Nanobody variants against a Thermoprotei transcription elongation factor

The target is a transcription elongation factor from Thermoprotei: MGRRRKKRAIRKPHWRERRPPKVFQCPVCGAVSVVVKIEENEDGTRTAFISCSNPKCRMRSKIDNVPRLFTPVDVYSMFMDLYTEGKIKIWFEEAEEIEMERESGGVSEEEEE

The starting nanobody, numbered sequentially along its chain, is: EVQLVESGGGLVQAGGSLRLFCAASGFTISDYNMAWLRQAPGKRREWVAYILKNGVEAYADSVRDRFTISRDNAKNTVSLQMNSLKPEDTAIYFCAANYVDSSHFSYGYREFKHWGQGTQVTVSS

Folding the sequences together gives this model.
Amino acid sequence: MGRRRKKRAIRKPHWRERRPPKVFQCPVCGAVSVVVKIEENEDGTRTAFISCSNPKCRMRSKIDNVPRLFTPVDVYSMFMDLYTEGKIKIWFEEAEEIEMERESGGVSEEEEE
Amino acid sequence: EVQLVESGGGLVQAGGSLRLFCAASGFTISDYNMAWLRQAPGKRREWVAYILKNGVEAYADSVRDRFTISRDNAKNTVSLQMNSLKPEDTAIYFCAANYVDSSHFSYGYREFKHWGQGTQVTVSS
């Protein structure tokens, strides 16, 4: 035990045996905001849902027929492999319109660089 | 001299299908993320479908499962298959190219380097 720069009684030791929720880096926005949820379907197959909780991104994806023993870390690794290989579809729950201008001092709305 | 030229637009009945094409010249589409965007009368331009350099397809939720973006690197073209069309899909559709290696993920309008002139799609009820 030894945590305490002074947090003193802050560390809830019995939590050491719990596994914290895994949150992963999003390949779209770069934030550490991706959560994986695996659900079992009525036919016994498993579907994984990949969600970015960054409100400025909200990327979603899914992988069907996930192997029985896959954990969220395994699914994330599979998703990243598929993403890198270009073999997965994604969508965005609230597709943001493309920013046409910026709040730049340029009175017009173009500019970019 | 870089160009993107859209084609395939037209008038179609609700429930019908259209396929748009975008021919690129002056650059290699396999080096870019390619996108289709649309602008309806009186509305802001919105992206519709994206195909990343590596092949990942991304869709706006409003067209998910109805539209399919695809890329033919040998012909240097991008296409958009539009099924189950609705009157709300009426717009000018633009083809655009975006950065692949930005340190900022490239889903904003200012990241598009090349634009086509657009092709009109009209869906009647």

All structures and outcomes here come from computation, and none has been measured experimentally.

The first variant puts serine in place of the binder's Gly55, which grazes target Gly86, and methionine in place of Phe112, which has no steady contact. Upon these swaps, the complex is predicted to form much less readily. No reliable pose emerges; one possibility is that the CDR2 loop needs glycine's backbone freedom.

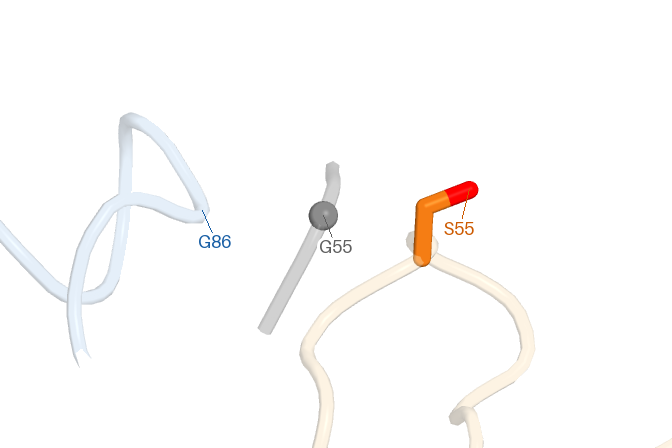
Serine in place of Gly55 near target Gly86, with the old residue gray, the new orange and the target blue. Throughout, dashed lines are the polar contacts of just the one model drawn; the text counts only contacts that most of the models share.

Next come aspartate in place of Phe105, which rests on target Val28, and tyrosine in place of Arg110, which skims target Glu99 and Arg102. Per the model, binding moves sharply downward from the starting design. The pose is uncertain, though a carboxylate would be a poor partner for valine.

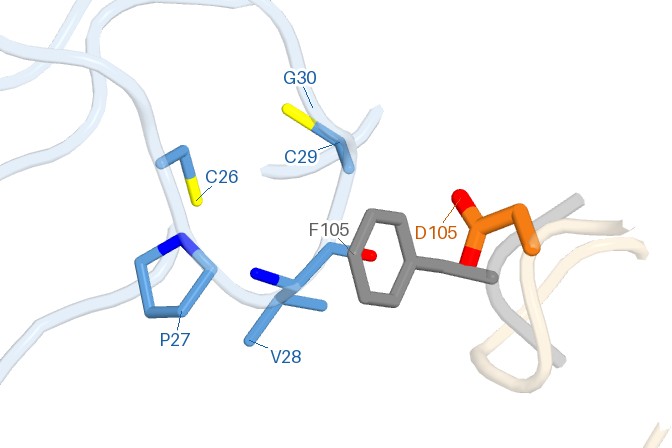
Aspartate in place of Phe105, with target Cys26 through Gly30.

Methionine goes in place of Leu52, which lies against target Tyr83, with proline in place of Ser103 and methionine in place of Ser106, neither serine having a steady contact. Predicted binding is enhanced, and this becomes the working design. Met52 keeps target Tyr83, Pro103 meets target Val28, and Met106 reaches target Cys57 and Phe92. As the pose shifts, binder Arg45 leaves target Met100 and binder Phe105 leaves target Val28, but the new nonpolar contacts from CDR3 plausibly outweigh those losses.

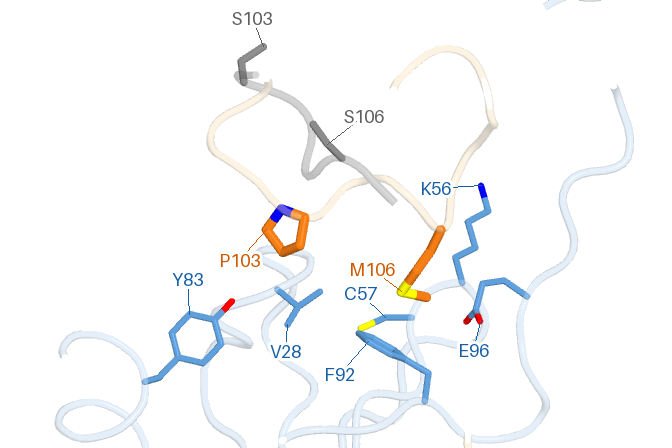
Methionine in place of Ser106 and proline in place of Ser103, with target Val28, Cys57 and Phe92, the old binder overlaid on the new pose.

On that background, leucine in place of His104 and phenylalanine in place of Tyr107 change residues that brush target Val28 and Cys57, respectively; aspartate in place of Lys113 changes one without a partner. The modelled complex forms less readily. None of the three holds a contact, and the shifted pose brings binder Glu46 near target Glu94, where the like charges may repel.

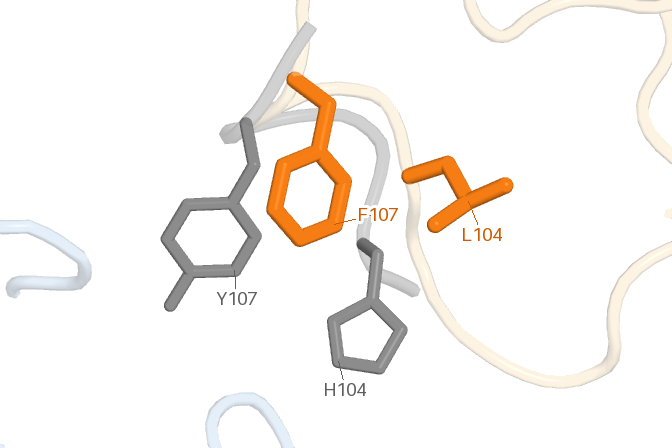
Phenylalanine in place of Tyr107 and leucine in place of His104, the old binder overlaid on the new pose.

Another variant has tyrosine in place of Met52, arginine in place of Phe105 and tyrosine in place of Arg110. Met52 sits on target Tyr83 and Arg110 on target Glu113, while Phe105 is now free of the target. Computed binding moves downward relative to the working design. Tyr52 only skims target Tyr83 and Ile90, and Tyr110 target Glu110. The looser fit may explain the loss, although binder Tyr107 gains target Phe92.

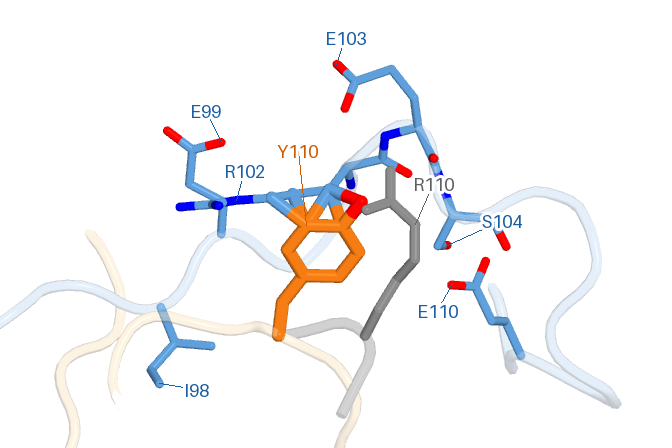
Tyrosine in place of Arg110, with target Glu99, Arg102 and Glu110, the old binder overlaid on the new pose.

Aspartate in place of Tyr109, which grazes target Gly106, comes with isoleucine in place of the unengaged Phe112. Predicted binding is diminished. The pose shifts and neither new residue holds the target, so the contacts explain little.

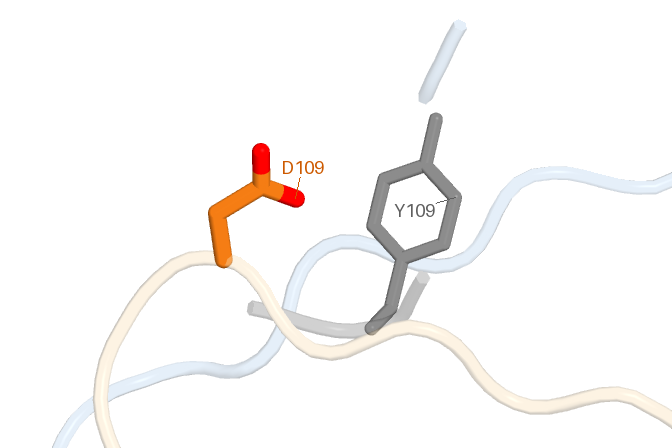
Aspartate in place of Tyr109, the old binder overlaid on the new pose.

Next are leucine in place of Gly55, isoleucine in place of Phe105 and phenylalanine in place of Tyr109. Gly55 and Tyr109 lightly touch target Gly86 and Gly106, and Phe105 has no partner. The complex is expected to form less readily. Leu55 settles against target Gly86, while the other two make no lasting contact. Any benefit from that packing seems too small to carry the variant.

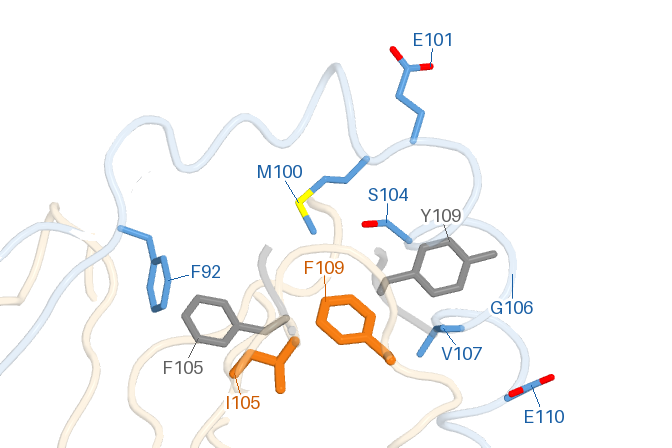
Phenylalanine in place of Tyr109 and isoleucine in place of Phe105, with target Phe92, Met100 and Gly106.

Glycine goes in place of Val56, serine in place of Tyr59 and arginine in place of Tyr109. Val56 nestles among target Tyr83, Gly86 and Ile90, and Tyr109 grazes target Gly106. Tyr59 lies along target Lys89 and makes backbone hydrogen bonds with target Ile90 and Phe92. Per the model, binding falls steeply, leaving no dependable pose. Trimming two CDR2 side chains probably removes packing that supports the backbone pairing.

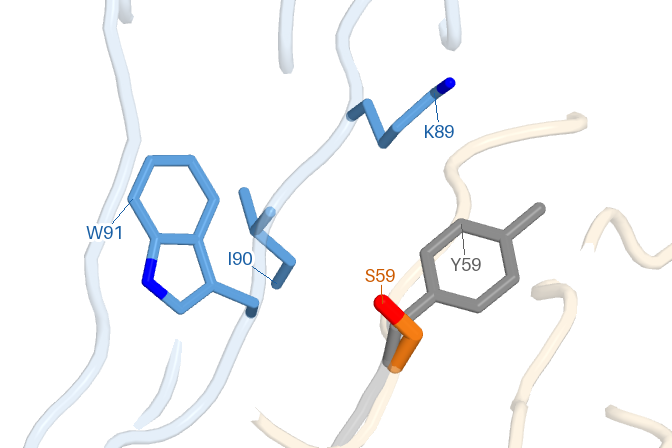
Serine in place of Tyr59, laid onto the earlier pose, with target Lys89, Ile90 and Trp91.

Tyrosine in place of Asn54, which hydrogen-bonds to the backbone of target Tyr83, accompanies histidine in place of Arg110, which contacts target Glu113. Predicted binding is greatly diminished. The model cannot place this binder with confidence, perhaps because a bulky ring cannot reproduce the short amide's hydrogen bond.

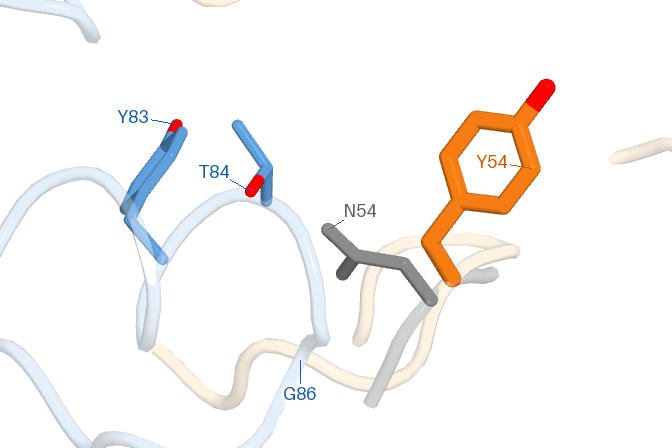
Tyrosine in place of Asn54, with target Tyr83, Thr84 and Gly86.

Glutamine goes in place of Gly55, at the edge of target Gly86, and valine in place of Pro103, which rests on target Val28. The modelled complex forms less readily. Val103 contacts target Val28, Cys29 and Cys57, but Gln55 only skims target Gly86 and binder Val56 loses it. A disturbed CDR2 may cost more than CDR3 gains.

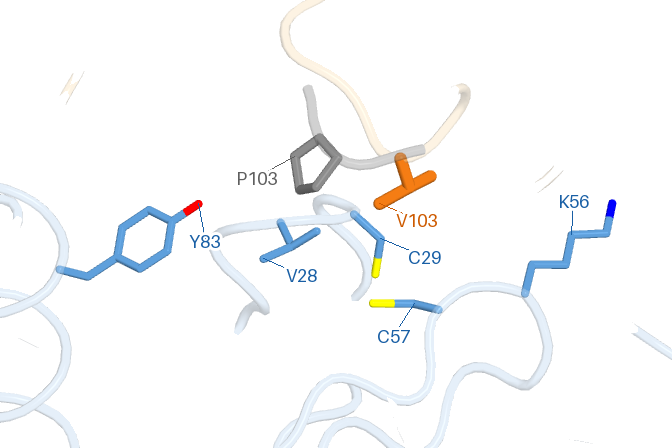
Valine in place of Pro103, with target Val28, Cys29 and Cys57.

Asparagine in place of Ser102 and leucine in place of His104 alter two residues that brush target Val28, while glutamate in place of Tyr109 alters one brushing target Gly106. Computed binding moves upward, and all three swaps enter the working design. Leu104 now lies against target Cys29 and Cys57, Asn102 has no steady contact, and Glu109 grazes target Glu112. Leucine suits those sulfur-bearing side chains, but it found no partner in an earlier variant, so its value probably depends on its neighbors and the pose.

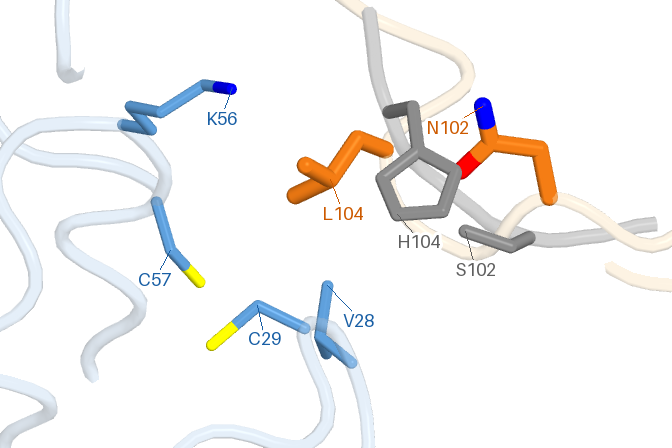
Leucine in place of His104 and asparagine in place of Ser102, with target Val28, Cys29 and Cys57.

Then come valine in place of Glu57, isoleucine in place of Leu104 and tyrosine in place of Arg110. Glu57 pairs its backbone with target Ile88 and Ile90 and leans on target Lys89, Leu104 covers the two target cysteines, and Arg110 skims target Glu111. Predicted binding is strongly diminished. Val57 loses the Ile88 bond and the other two disengage, although binder Arg64 gains a backbone hydrogen bond to target Lys89. Shorter pairing and lost cysteine packing are both likely costs.

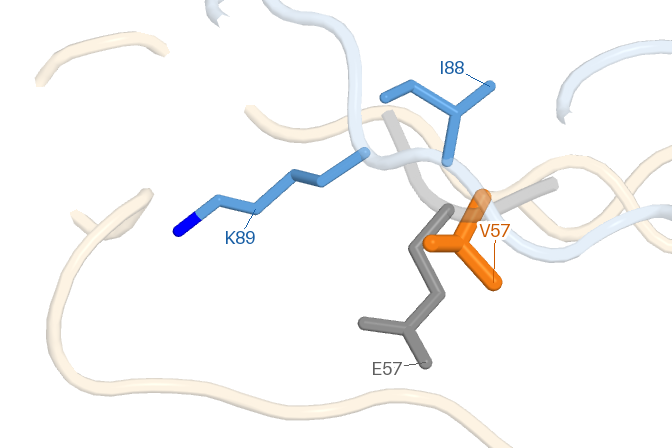
Valine in place of Glu57, with target Ile88 and Lys89.

Lysine in place of Gly55, threonine in place of Tyr107 and asparagine in place of Arg110 all alter light contacts: the first with target Gly86, the second with target Lys56, Cys57 and Ser108, and the third with target Glu111. The complex is predicted to form far less readily. Lys55 still grazes the target, and the other two let go. Binder Asn102 bonds to the backbone of target Val28, and binder Pro103 takes over target Phe92 from Met106, possibly a poor exchange.

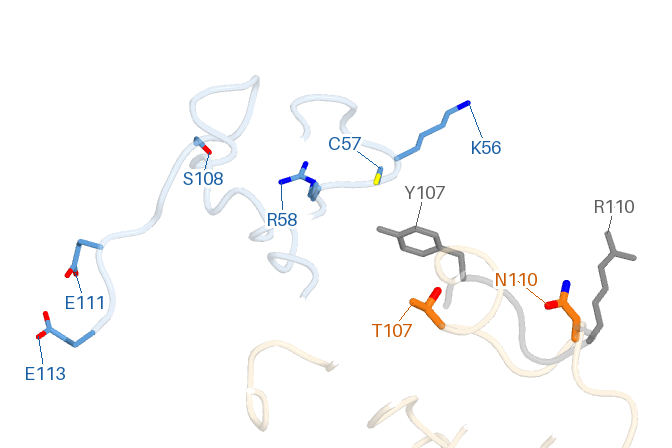
Threonine in place of Tyr107 and asparagine in place of Arg110, with target Lys56, Cys57, Ser108 and Glu111.

Proline in place of Gly55 and asparagine in place of Arg110 revisit the light contacts with target Gly86 and Glu111, alongside alanine in place of Glu57, the partner of target Ile88, Lys89 and Ile90. Per the model, binding moves far downward. Pro55 still brushes the target, Asn110 does not, and Ala57 keeps only the Ile90 bond. Binder Arg64 again bonds to target Lys89, apparently without making up for the frayed pairing.

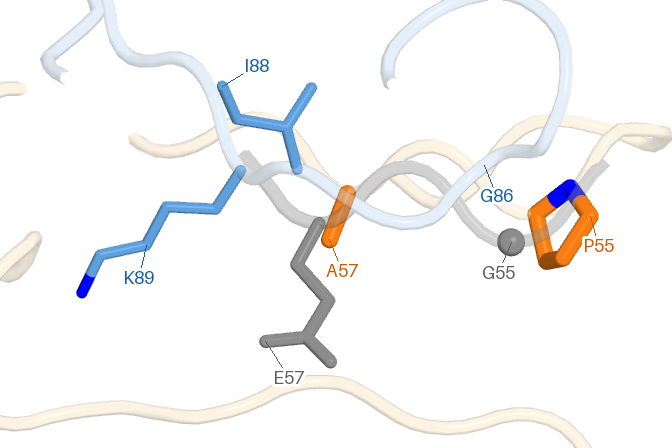
Alanine in place of Glu57 and proline in place of Gly55, with target Gly86, Ile88 and Lys89.

Isoleucine goes in place of Val56, seated among target Tyr83, Gly86 and Ile90, and tyrosine in place of Pro103, seated on target Val28. Expected binding is much diminished. Ile56 keeps the same partners, but Tyr103 only grazes target Val28 and binder Leu104 loses target Cys57. This suggests that the large ring unsettles CDR3, though the swaps are not tested separately.

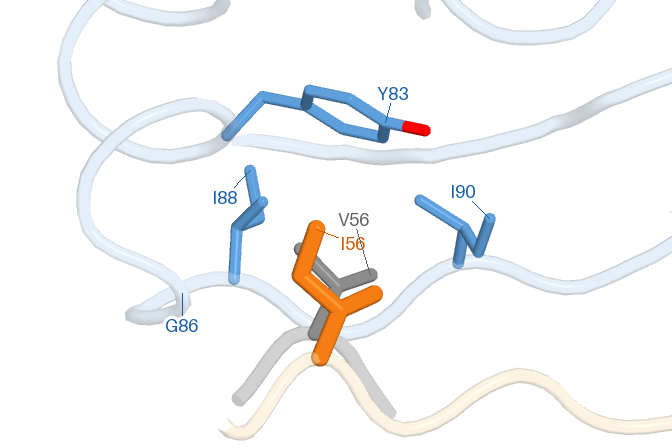
Isoleucine in place of Val56, with target Tyr83, Gly86 and Ile90.

Phenylalanine in place of Tyr107, which skims target Lys56, Cys57 and Ser108, is paired with tyrosine in place of the unengaged Phe112. The modelled complex forms more readily, and the working design takes both swaps. Phe107 settles on target Phe92, binder Leu104 gains target Val28, and Tyr112 stays free. Dropping the hydroxyl may help the ring join a nonpolar cluster, although the same swap made no such contact in an earlier setting.

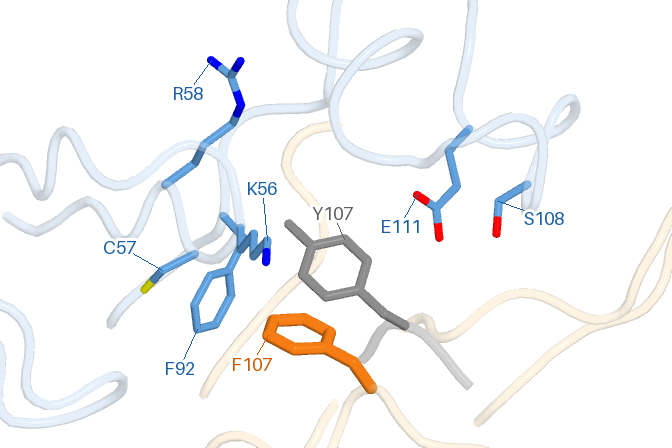
Phenylalanine in place of Tyr107, with target Lys56, Cys57 and Phe92.

Leucine goes in place of Val56, aspartate in place of Glu57 and lysine in place of Tyr59. Val56 contacts target Tyr83, Gly86 and Ile90, while the others flank target Lys89 and pair with the backbone of its strand. Computed binding drops sharply, with no trustworthy pose. Although the hydrogen bonds belong to the backbone, they probably rely on side chains that favor an extended strand, which aspartate does poorly.

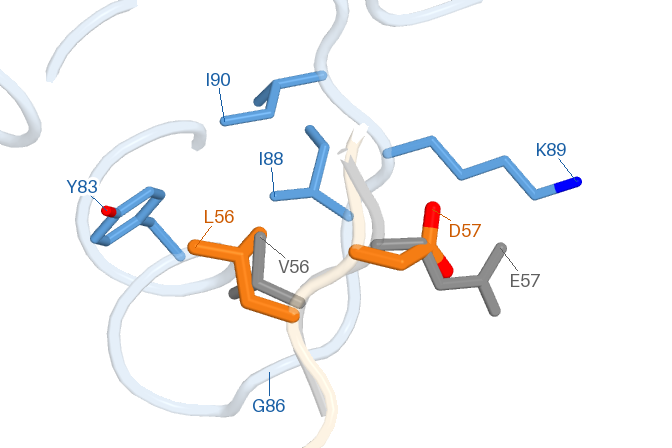
Leucine in place of Val56 and aspartate in place of Glu57, laid onto the earlier pose, with target Tyr83, Ile88, Lys89 and Ile90.

Valine in place of Met52 and threonine in place of Val56 change two residues resting on target Tyr83, the second also on target Gly86 and Ile90. Predicted binding is greatly diminished. Val52 hardly reaches Tyr83, while Thr56 bonds to its backbone and keeps the Tyr83 and Ile90 packing. Binder Ala58 gains target Phe92, but Asn54 and Glu57 lose their bonds to target Tyr83 and Ile88, and Leu104 leaves target Val28. The new hydroxyl may simply displace Asn54 from its partner.

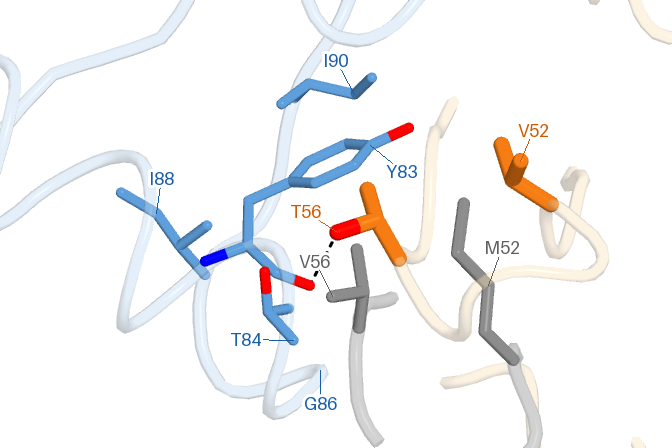
Threonine in place of Val56 and valine in place of Met52, with target Tyr83, Gly86 and Ile90.

Asparagine goes in place of both Tyr99 and Gly108, neither of which steadily touches the target. The complex is predicted to form more readily, and both swaps are kept. The pose shifts, Asn108 grazes target Gly106 and Asn99 stays free, so the contacts do not explain the gain.

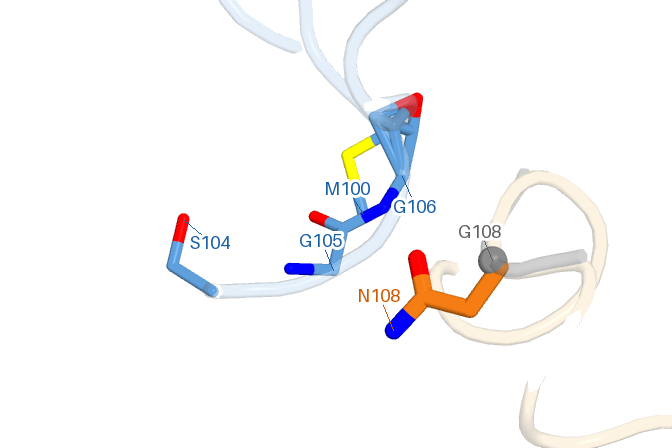
Asparagine in place of Gly108, with target Met100, Ser104 and Gly106, the old binder overlaid on the new pose.

This last variant is the best overall, with a confidently modelled interface and far better predicted binding than the start: EVQLVESGGGLVQAGGSLRLFCAASGFTISDYNMAWLRQAPGKRREWVAYIMKNGVEAYADSVRDRFTISRDNAKNTVSLQMNSLKPEDTAIYFCAANNVDNPLFMFNEREYKHWGQGTQVTVSS

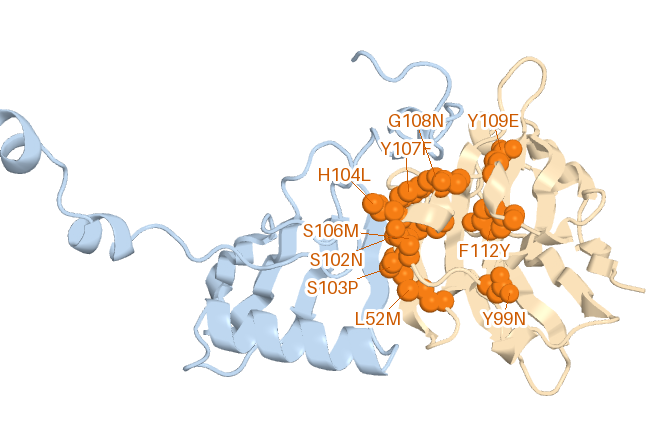
The final complex, with the target pale blue, the binder pale orange and the side chains that differ from the start as orange spheres.

The predictions favor a binder whose CDR2 pairs with the target strand from Ile88 to Phe92. Binder Glu57 and Tyr59 supply backbone hydrogen bonds, with side chains long enough to lie along target Lys89. Around target Tyr83, the favored binder residues are a flexible nonpolar methionine at 52, a small hydrogen-bonding amide at 54 and a compact valine at 56. From the framework, Trp47 covers target Phe92 and Arg64 leans on target Trp91. In CDR3 the preference is nonpolar, with Pro103 and Leu104 at the target's Val28 and Cys29 loop, and Met106 and Phe107 on target Phe92.

The predictions argue against trimming or reshaping the binder's strand-pairing residues and against tyrosine at 52, 54 or 103. Every variant replacing Gly55 or Arg110 also fares worse, despite their modest contacts. Because the swaps always come in groups, these preferences are best read as applying to combinations of residues.